# Mutating a minibinder against fumarylacetoacetase

Target, fumarylacetoacetase from Fungi incertae sedis (possibly one domain): MKSFIEVPSDSHFPIQNLPFGIFSTEDVPTPRVGVAIGSQILDLPVIAPLFEEKVPELKNPLSVFSQSTLNTFMSLGRPVWQATRKFLQEILADHNPLLRDNIELRRQAFVPQKIAKMHLPASIGDYTDFYASKEHA

Starting minibinder: SPELSDAFLRFARPALRFARRIDPGYAERAYERIRRLLERGDIRAAFRALRRLLRRRPWLDIGGPDDEDEDVGEAFMAFLRALRADAQ

Computed backbone of the complex, before any changes:
Amino acid sequence: MKSFIEVPSDSHFPIQNLPFGIFSTEDVPTPRVGVAIGSQILDLPVIAPLFEEKVPELKNPLSVFSQSTLNTFMSLGRPVWQATRKFLQEILADHNPLLRDNIELRRQAFVPQKIAKMHLPASIGDYTDFYASKEHA
Amino acid sequence: SPELSDAFLRFARPALRFARRIDPGYAERAYERIRRLLERGDIRAAFRALRRLLRRRPWLDIGGPDDEDEDVGEAFMAFLRALRADAQ
Repeated sequence: MKSFIEVPSDSHFPIQNLPFGIFSTEDVPTPRVGVAIGSQILDLPVIAPLFEEKVPELKNPLSVFSQSTLNTFMSLGRPVWQATRKFLQEILADHNPLLRDNIELRRQAFVPQKIAKMHLPASIGDYTDFYASKEHA
Repeated sequence: SPELSDAFLRFARPALRFARRIDPGYAERAYERIRRLLERGDIRAAFRALRRLLRRRPWLDIGGPDDEDEDVGEAFMAFLRALRADAQ
């Protein structure tokens, strides 16, 4: 499978990987869910409307992808993860016009990784404080 | 406790899996550090090591072809339940 987004042959971010992260930019400092593809981040809140009809397993995609950690998405379970990943691979494929040919959405949805600030993708702070409290008691 | 260590490591798996794609040596060292800390019961240090991994490699391999059957949030809640049982 080949993406319409350029992916250098030695990239850690081919269409086969599509890792999830939390990112922000100077222009839009609100942390949110993104997926790495080549040298870009796909801004998932921006493309959330594409999920509404196509990925029924994922309820409220805009709300889920607007979170500042991946904890909510991870809690939705493997069927949701796999359906989301499958759909992302489909819309990034070089032969699929849905996102490829929507010039305005494409311009909004792709952010260079080099201008993004990456945040901790999962919250574990509350759980460590809970355990520390029990240890001291 | 083996139950506690297993639950923690299952929660850490998406981060470790991503790190392994980038730098297998680093990922193995991070895994071994976390495992050893868990074996000696130093849970706070295990969390710090996981946080360090996430700061260095802030991406998660969620829903990939080799993914586990359990969701990460459920695994972590199982870990917290195991902690409560162990503390009593």

All structures and binding outcomes here are computed predictions, not measurements.

## Trial 1: E70F and L83M

Problem: Claim: the E70F/L83M variant is predicted to bind better than its parent, the starting design. Agree or disagree?

Solution: Disagree; predicted binding is about equal. Binder loop residue 70 only grazes the target as either glutamate or phenylalanine, while Met83 rests against target Tyr131 as leucine does. The parent, meaning the best design so far, stays.

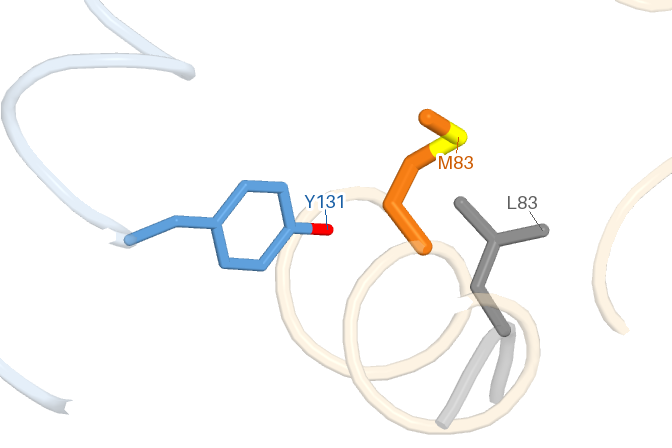
L83M beside target Tyr131, with the old side chain gray, the new one orange and target residues blue. Here and below, any dashes link polar atoms that lie close in one sampled model; the text counts only contacts that most of the models share.

## Trial 2: I22M and L83R

Problem: If you try I22M with L83R, what binding outcome do you anticipate?

Solution: A predicted improvement, and this variant becomes the parent. Binder residue 22, in helix 1, still meets target His12, and residue 83, in helix 4, still meets target Tyr131. Binder Glu68 loses a backbone hydrogen bond to target Arg78. These contacts do not explain the gain, and neither mutation can be credited alone.

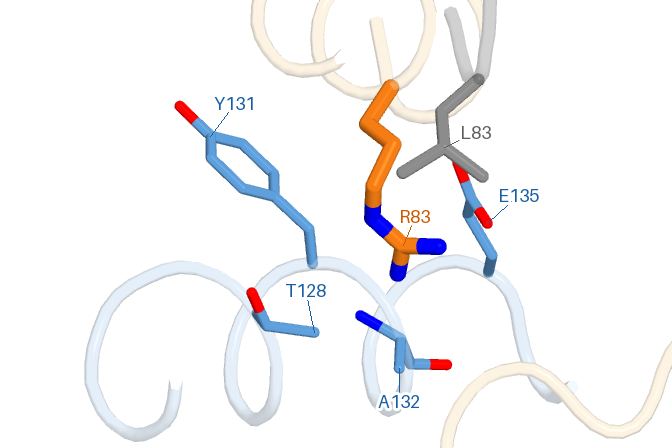
L83R near target Tyr131 and Glu135, with the old binder laid onto the new pose.

## Trial 3: L54W and R83L

Problem: Characterise the binding outcome of L54W with R83L.

Solution: Predicted binding is unchanged, so the parent stays. In binder helix 3, Trp54 keeps target Pro121 and trades Leu120 for Ala122. The restored binder Leu83 touches target Tyr127 as well as Tyr131, but binder Leu50 leaves target Ile124. Gains and losses may cancel.

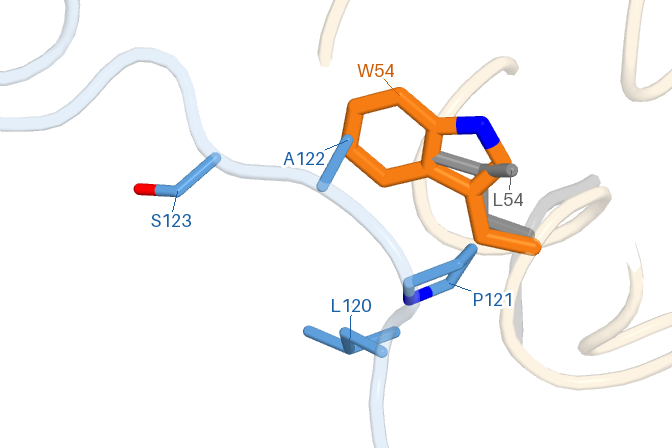
L54W beside target Leu120, Pro121 and Ala122.

## Trial 4: F47L and L60I

Problem: Does F47L with L60I weaken binding?

Solution: Yes, in the prediction it does, and both are dropped. Binder residue 47 still contacts target Ile124. In the binder's loop, Ile60 keeps the backbone hydrogen bond with target Phe20 but loses Met74. Isoleucine branches closer to the backbone than leucine and may fit this site less well.

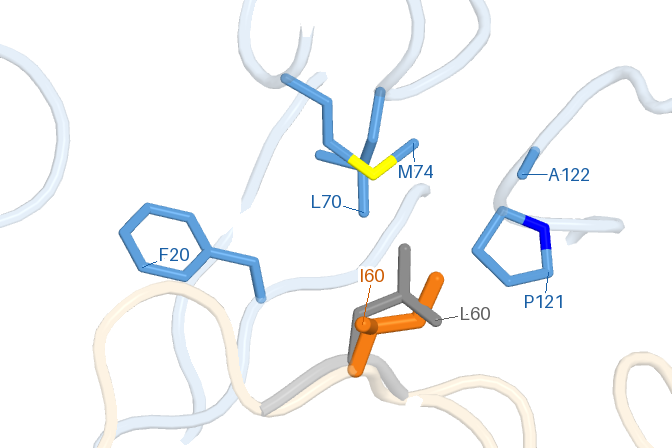
L60I among target Phe20, Leu70, Met74 and Pro121.

## Trial 5: L50K and D86E

Problem: Classify the effect of L50K with D86E on predicted affinity: enhancing, neutral, or detrimental?

Solution: Detrimental in the model; the parent stays. Binder Lys50 still lies against target Ile124, but brings a charge to a hydrophobic contact. That seems the likelier cost, since binder residue 86 merely goes from no steady contact to brushing target Lys134.

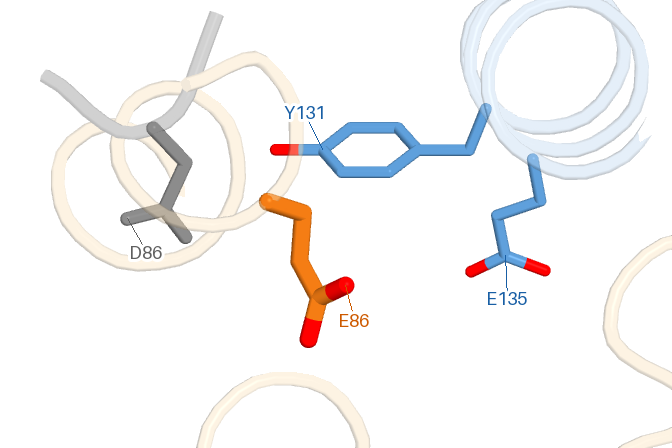
D86E near target Tyr131 and Glu135.

## Trial 6: L54E and W59S

Problem: True or false: with L54E and W59S, the binder is predicted to bind less well than the parent.

Solution: True; predicted binding is far worse, and the variant cannot be placed reliably on the target. In the parent, which stays, Trp59 fills a largely nonpolar pocket including target Phe13, Pro19, Phe20 and Met118, while binder Leu54 covers target Leu120 and Pro121. Small, polar serine and charged glutamate probably suit these surfaces poorly, though their effects cannot be separated.

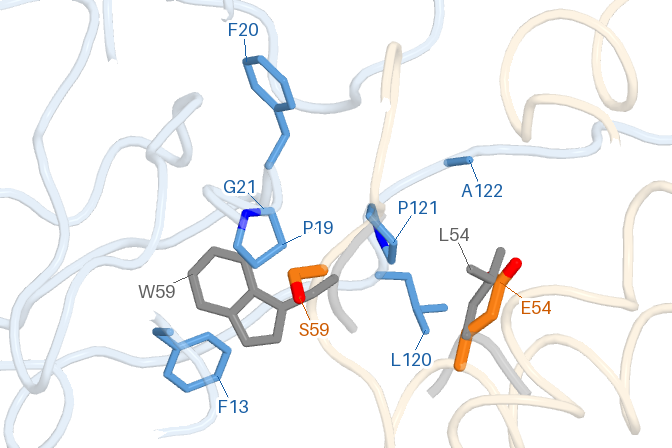
W59S and L54E with target Phe13, Pro19, Phe20, Leu120 and Pro121.

## Trial 7: D67Q and G73W

Problem: Claim: D67Q with G73W improves on the parent's predicted binding. Agree or disagree?

Solution: Disagree; the two are modelled as about equal, and the parent stays. Binder Gln67 gives up aspartate's salt bridge and backbone hydrogen bond to target Arg78. Binder Trp73 loses glycine's backbone hydrogen bond with target Met74 but leans on Ser75 and Phe130, which may compensate.

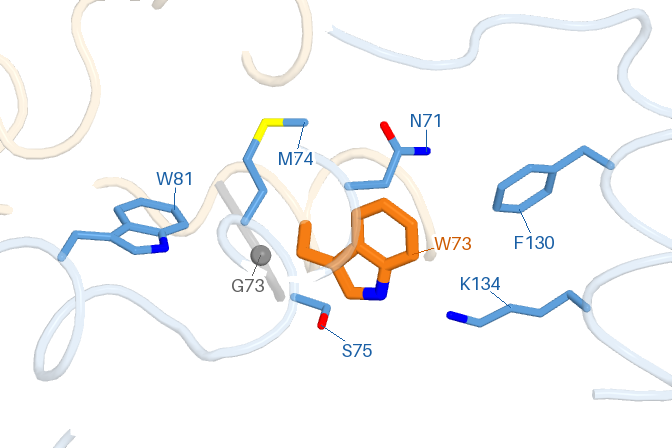
G73W near target Met74, Ser75 and Phe130.

## Trial 8: R51K and I62D

Problem: What would you anticipate for binding from R51K with I62D?

Solution: A large predicted decline; neither is kept. Binder Ile62 nestles among target Phe20, Leu70, Phe73, Met74 and Trp81. Of these, aspartate keeps only Trp81, and the pose shifts. A hydrogen bond to that residue and a salt bridge with target Arg85 apparently cannot replace the hydrophobic packing. Binder Lys51 also loosens from target Leu120.

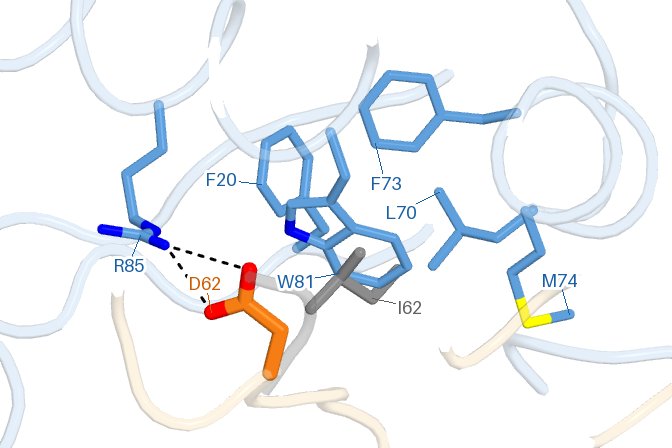
I62D among target Phe20, Phe73, Trp81 and Arg85.

## Trial 9: L50Y and I62W

Problem: Characterise what L50Y with I62W does to binding.

Solution: Predicted binding is impaired, so the parent stays. Binder Trp62 holds target Phe73, Met74 and Trp81 but loses Phe20 and Leu70, suggesting it is too bulky to sit as isoleucine does. Binder Tyr50 retains target Ile124, though it may share the blame.

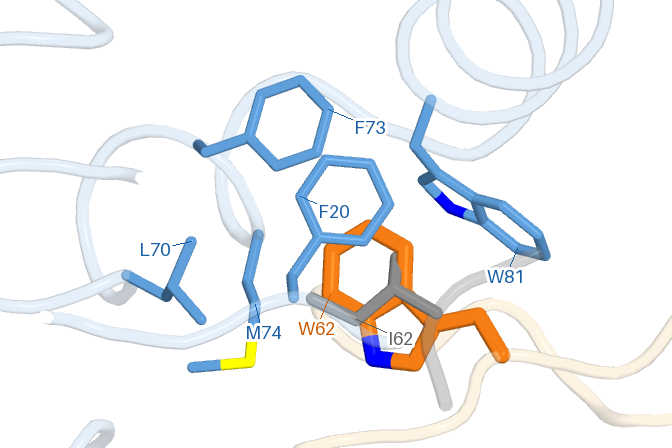
I62W among target Phe20, Leu70, Phe73, Met74 and Trp81.

## Trial 10: L54V and P58M

Problem: Do L54V and P58M weaken binding?

Solution: Yes, predicted binding falls sharply, and both are discarded. Binder Val54 keeps target Leu120 and Pro121, while binder Met58 keeps target Met118 and adds His119. These contacts do not explain the fall. Proline's rigid ring may shape the loop; elsewhere, binder Phe11 loses target Ile124.

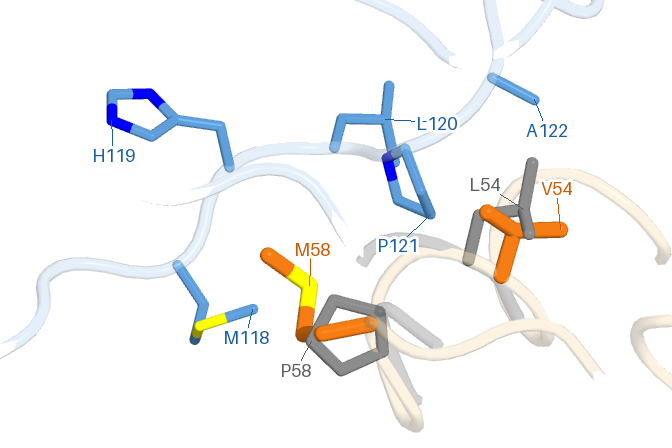
P58M and L54V along target Met118, His119, Leu120 and Pro121.

## Trial 11: F47T and I62M

Problem: Is F47T with I62M enhancing, neutral, or detrimental for predicted affinity?

Solution: Neutral in the model; the parent stays. Flexible, nonpolar binder Met62 preserves isoleucine's contacts except target Leu70. Binder Thr47 still reaches target Ile124, so an aromatic ring seems unnecessary there, which points toward L60I as the trouble in trial 4.

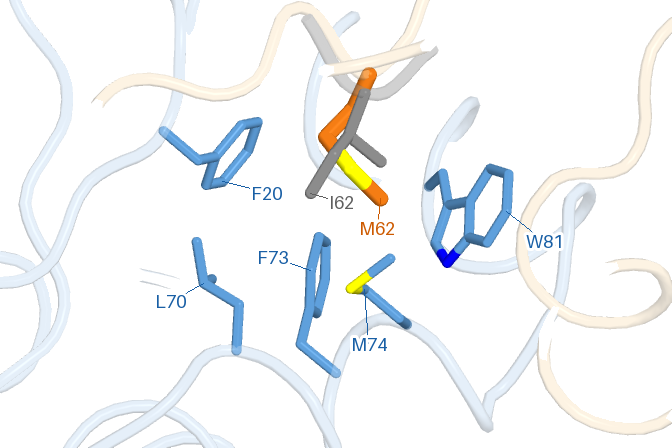
I62M among target Phe20, Leu70, Phe73, Met74 and Trp81.

## Trial 12: W59F and D69G

Problem: True or false: with W59F and D69G, predicted binding falls below the parent's.

Solution: False; it is predicted to bind about as well, and the parent stays. Binder Phe59 no longer reaches target Val35 and Ile41, but its ring occupies the rest of the pocket. Binder residue 69 hydrogen-bonds to target Arg78 through its backbone, which glycine still supplies.

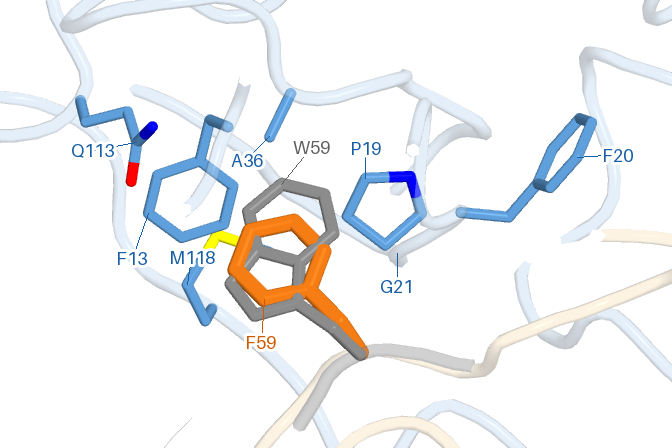
W59F among target Phe13, Pro19, Phe20 and Met118.

## Trial 13: W59M and R83Q

Problem: Claim: the W59M/R83Q variant is a better predicted binder than the parent. Agree or disagree?

Solution: Disagree; computed binding is about equal, and neither is kept. Binder Met59 loses target Phe13, Val35 and Ile41 but holds the remaining pocket contacts, suggesting that hydrophobic bulk matters more than aromaticity. Binder Gln83 leaves target Tyr131 and only skims Tyr127 and Thr128.

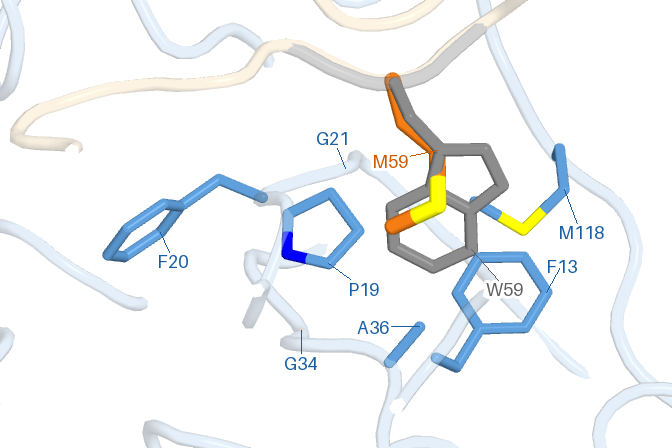
W59M among target Pro19, Phe20, Ala36 and Met118.

## Trial 14: D6R and F47R

Problem: If you try D6R with F47R, what do you expect for binding?

Solution: A predicted improvement, making this the new parent. Binder residue 6 has no steady target contact before or after, and binder Arg47 lies against target Ile124 as phenylalanine does. The pose shifts, and binder Val72 leaves target Met74 and Trp81. Added positive charge might suit nearby target Asp126, but the contacts neither explain the gain nor single out a mutation.

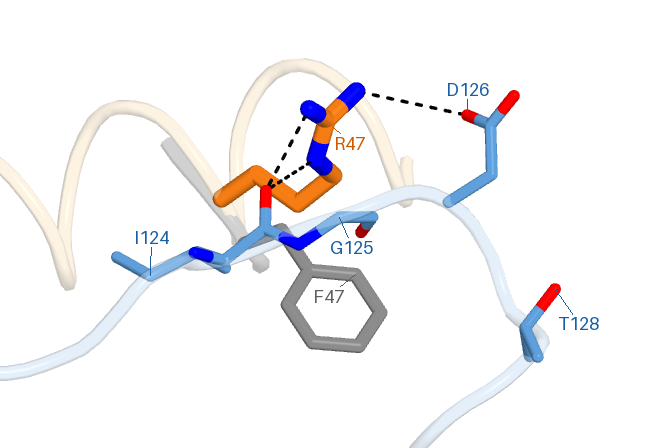
F47R near target Ile124, Asp126 and Thr128.

## Trial 15: F18Y and G64Q

Problem: Characterise the binding outcome of F18Y with G64Q.

Solution: Modelled binding is unchanged; the parent stays. Binder Tyr18 preserves the ring's contacts with target Phe13 and Pro19. Binder Gln64 gains a hydrogen bond to the backbone of target Asn17, perhaps offset by binder Gly63 losing its bond to target Arg85.

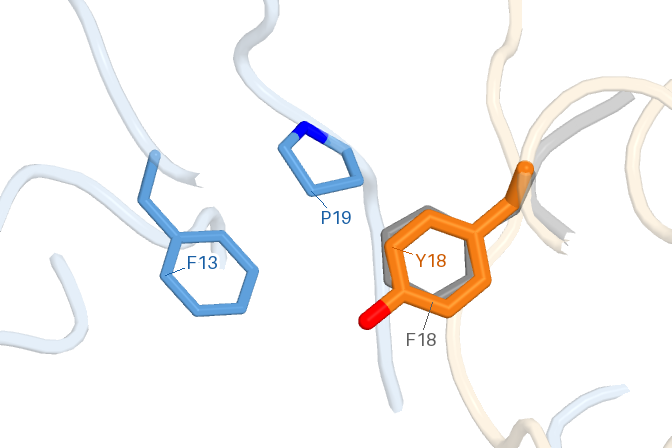
F18Y beside target Phe13 and Pro19.

## Trial 16: G64Q and F79Y

Problem: Does G64Q with F79Y weaken binding?

Solution: No, predicted binding looks unaffected, and the parent stays. Where glycine only grazes target Arg85, binder Gln64 hydrogen-bonds to it and to target Asn17, but binder Gly63 again loses its bond. Binder residue 79 makes no lasting contact either way. Exchanging polar contacts here seems to gain little.

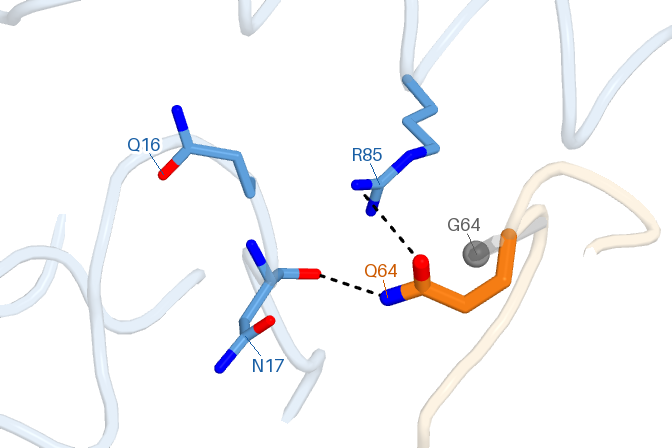
G64Q near target Gln16, Asn17 and Arg85.

## Trial 17: R55T and L60H

Problem: Classify the effect of R55T with L60H on predicted affinity: enhancing, neutral, or detrimental?

Solution: Strongly detrimental in the model; both are dropped. Binder residue 55 hardly meets target Leu120 in either form. Binder His60, like Ile60 earlier, keeps the backbone hydrogen bond with target Phe20 but loses Met74. A polar ring in this nonpolar site is the likelier cause.

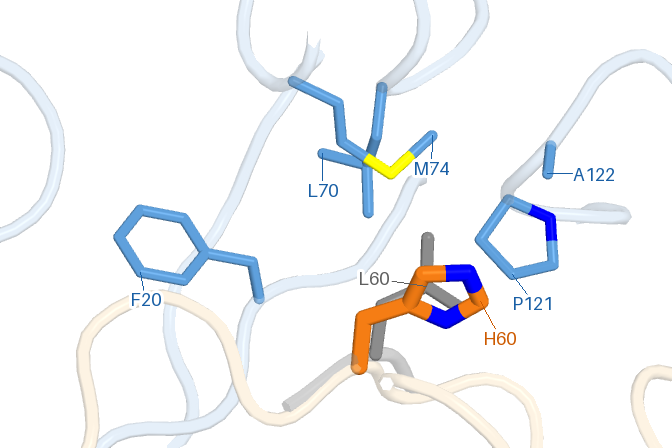
L60H among target Phe20, Leu70, Met74 and Pro121.

## Trial 18: E3D and P58Y

Problem: True or false: with E3D and P58Y, the binder is expected to bind less well than the parent.

Solution: True, predicted binding is far weaker, and the parent stays. Binder residue 3 has no steady target contact in either form. Binder Tyr58 touches target Met118 and adds His119, just as Met58 does, reinforcing the inference that proline's backbone constraint matters more than extra contact.

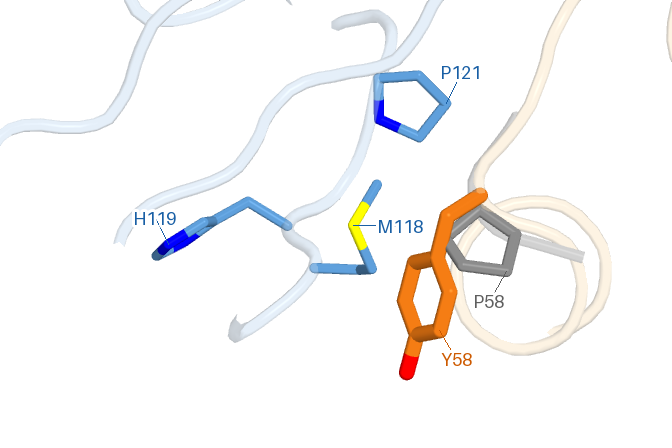
P58Y beside target Met118, His119 and Pro121.

## What this target wants from a binder

The best design carries I22M, L83R, D6R and F47R. Its interface is confidently modelled, and it is predicted to bind better than the start.

Its sequence: SPELSRAFLRFARPALRFARRMDPGYAERAYERIRRLLERGDIRAARRALRRLLRRRPWLDIGGPDDEDEDVGEAFMAFLRARRADAQ

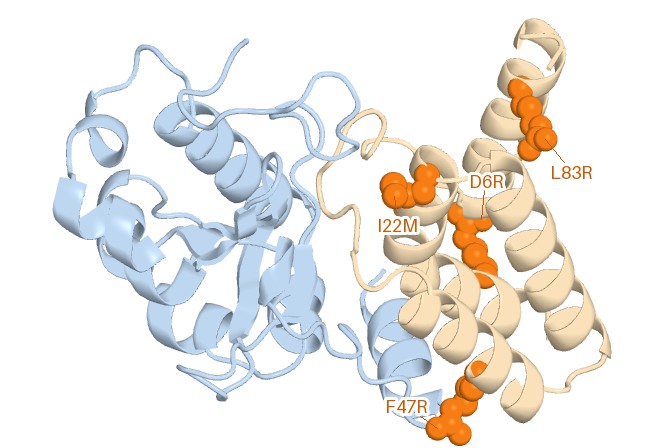
The whole final complex, with the target pale blue, the binder pale orange and side chains that differ from the start as orange spheres.

Because mutations come in pairs, lessons about single positions are inferences. The predictions favor an interface carried by the binder's loop: proline at 58, a large hydrophobic side chain at 59 (tryptophan, phenylalanine or methionine) in the pocket around target Pro19 and Phe20, leucine at 60 against target Met74, and isoleucine or methionine at 62 beside target Phe73 and Trp81.

Outside the loop, they favor keeping binder Leu50 against target Ile124. Binder positions 47 and 83 accept varied chemistry, and arginine at each belongs to an improving pair. They disfavor replacing binder Pro58, putting polar or charged side chains at 50, 59, 60 or 62, and crowding 62 with tryptophan.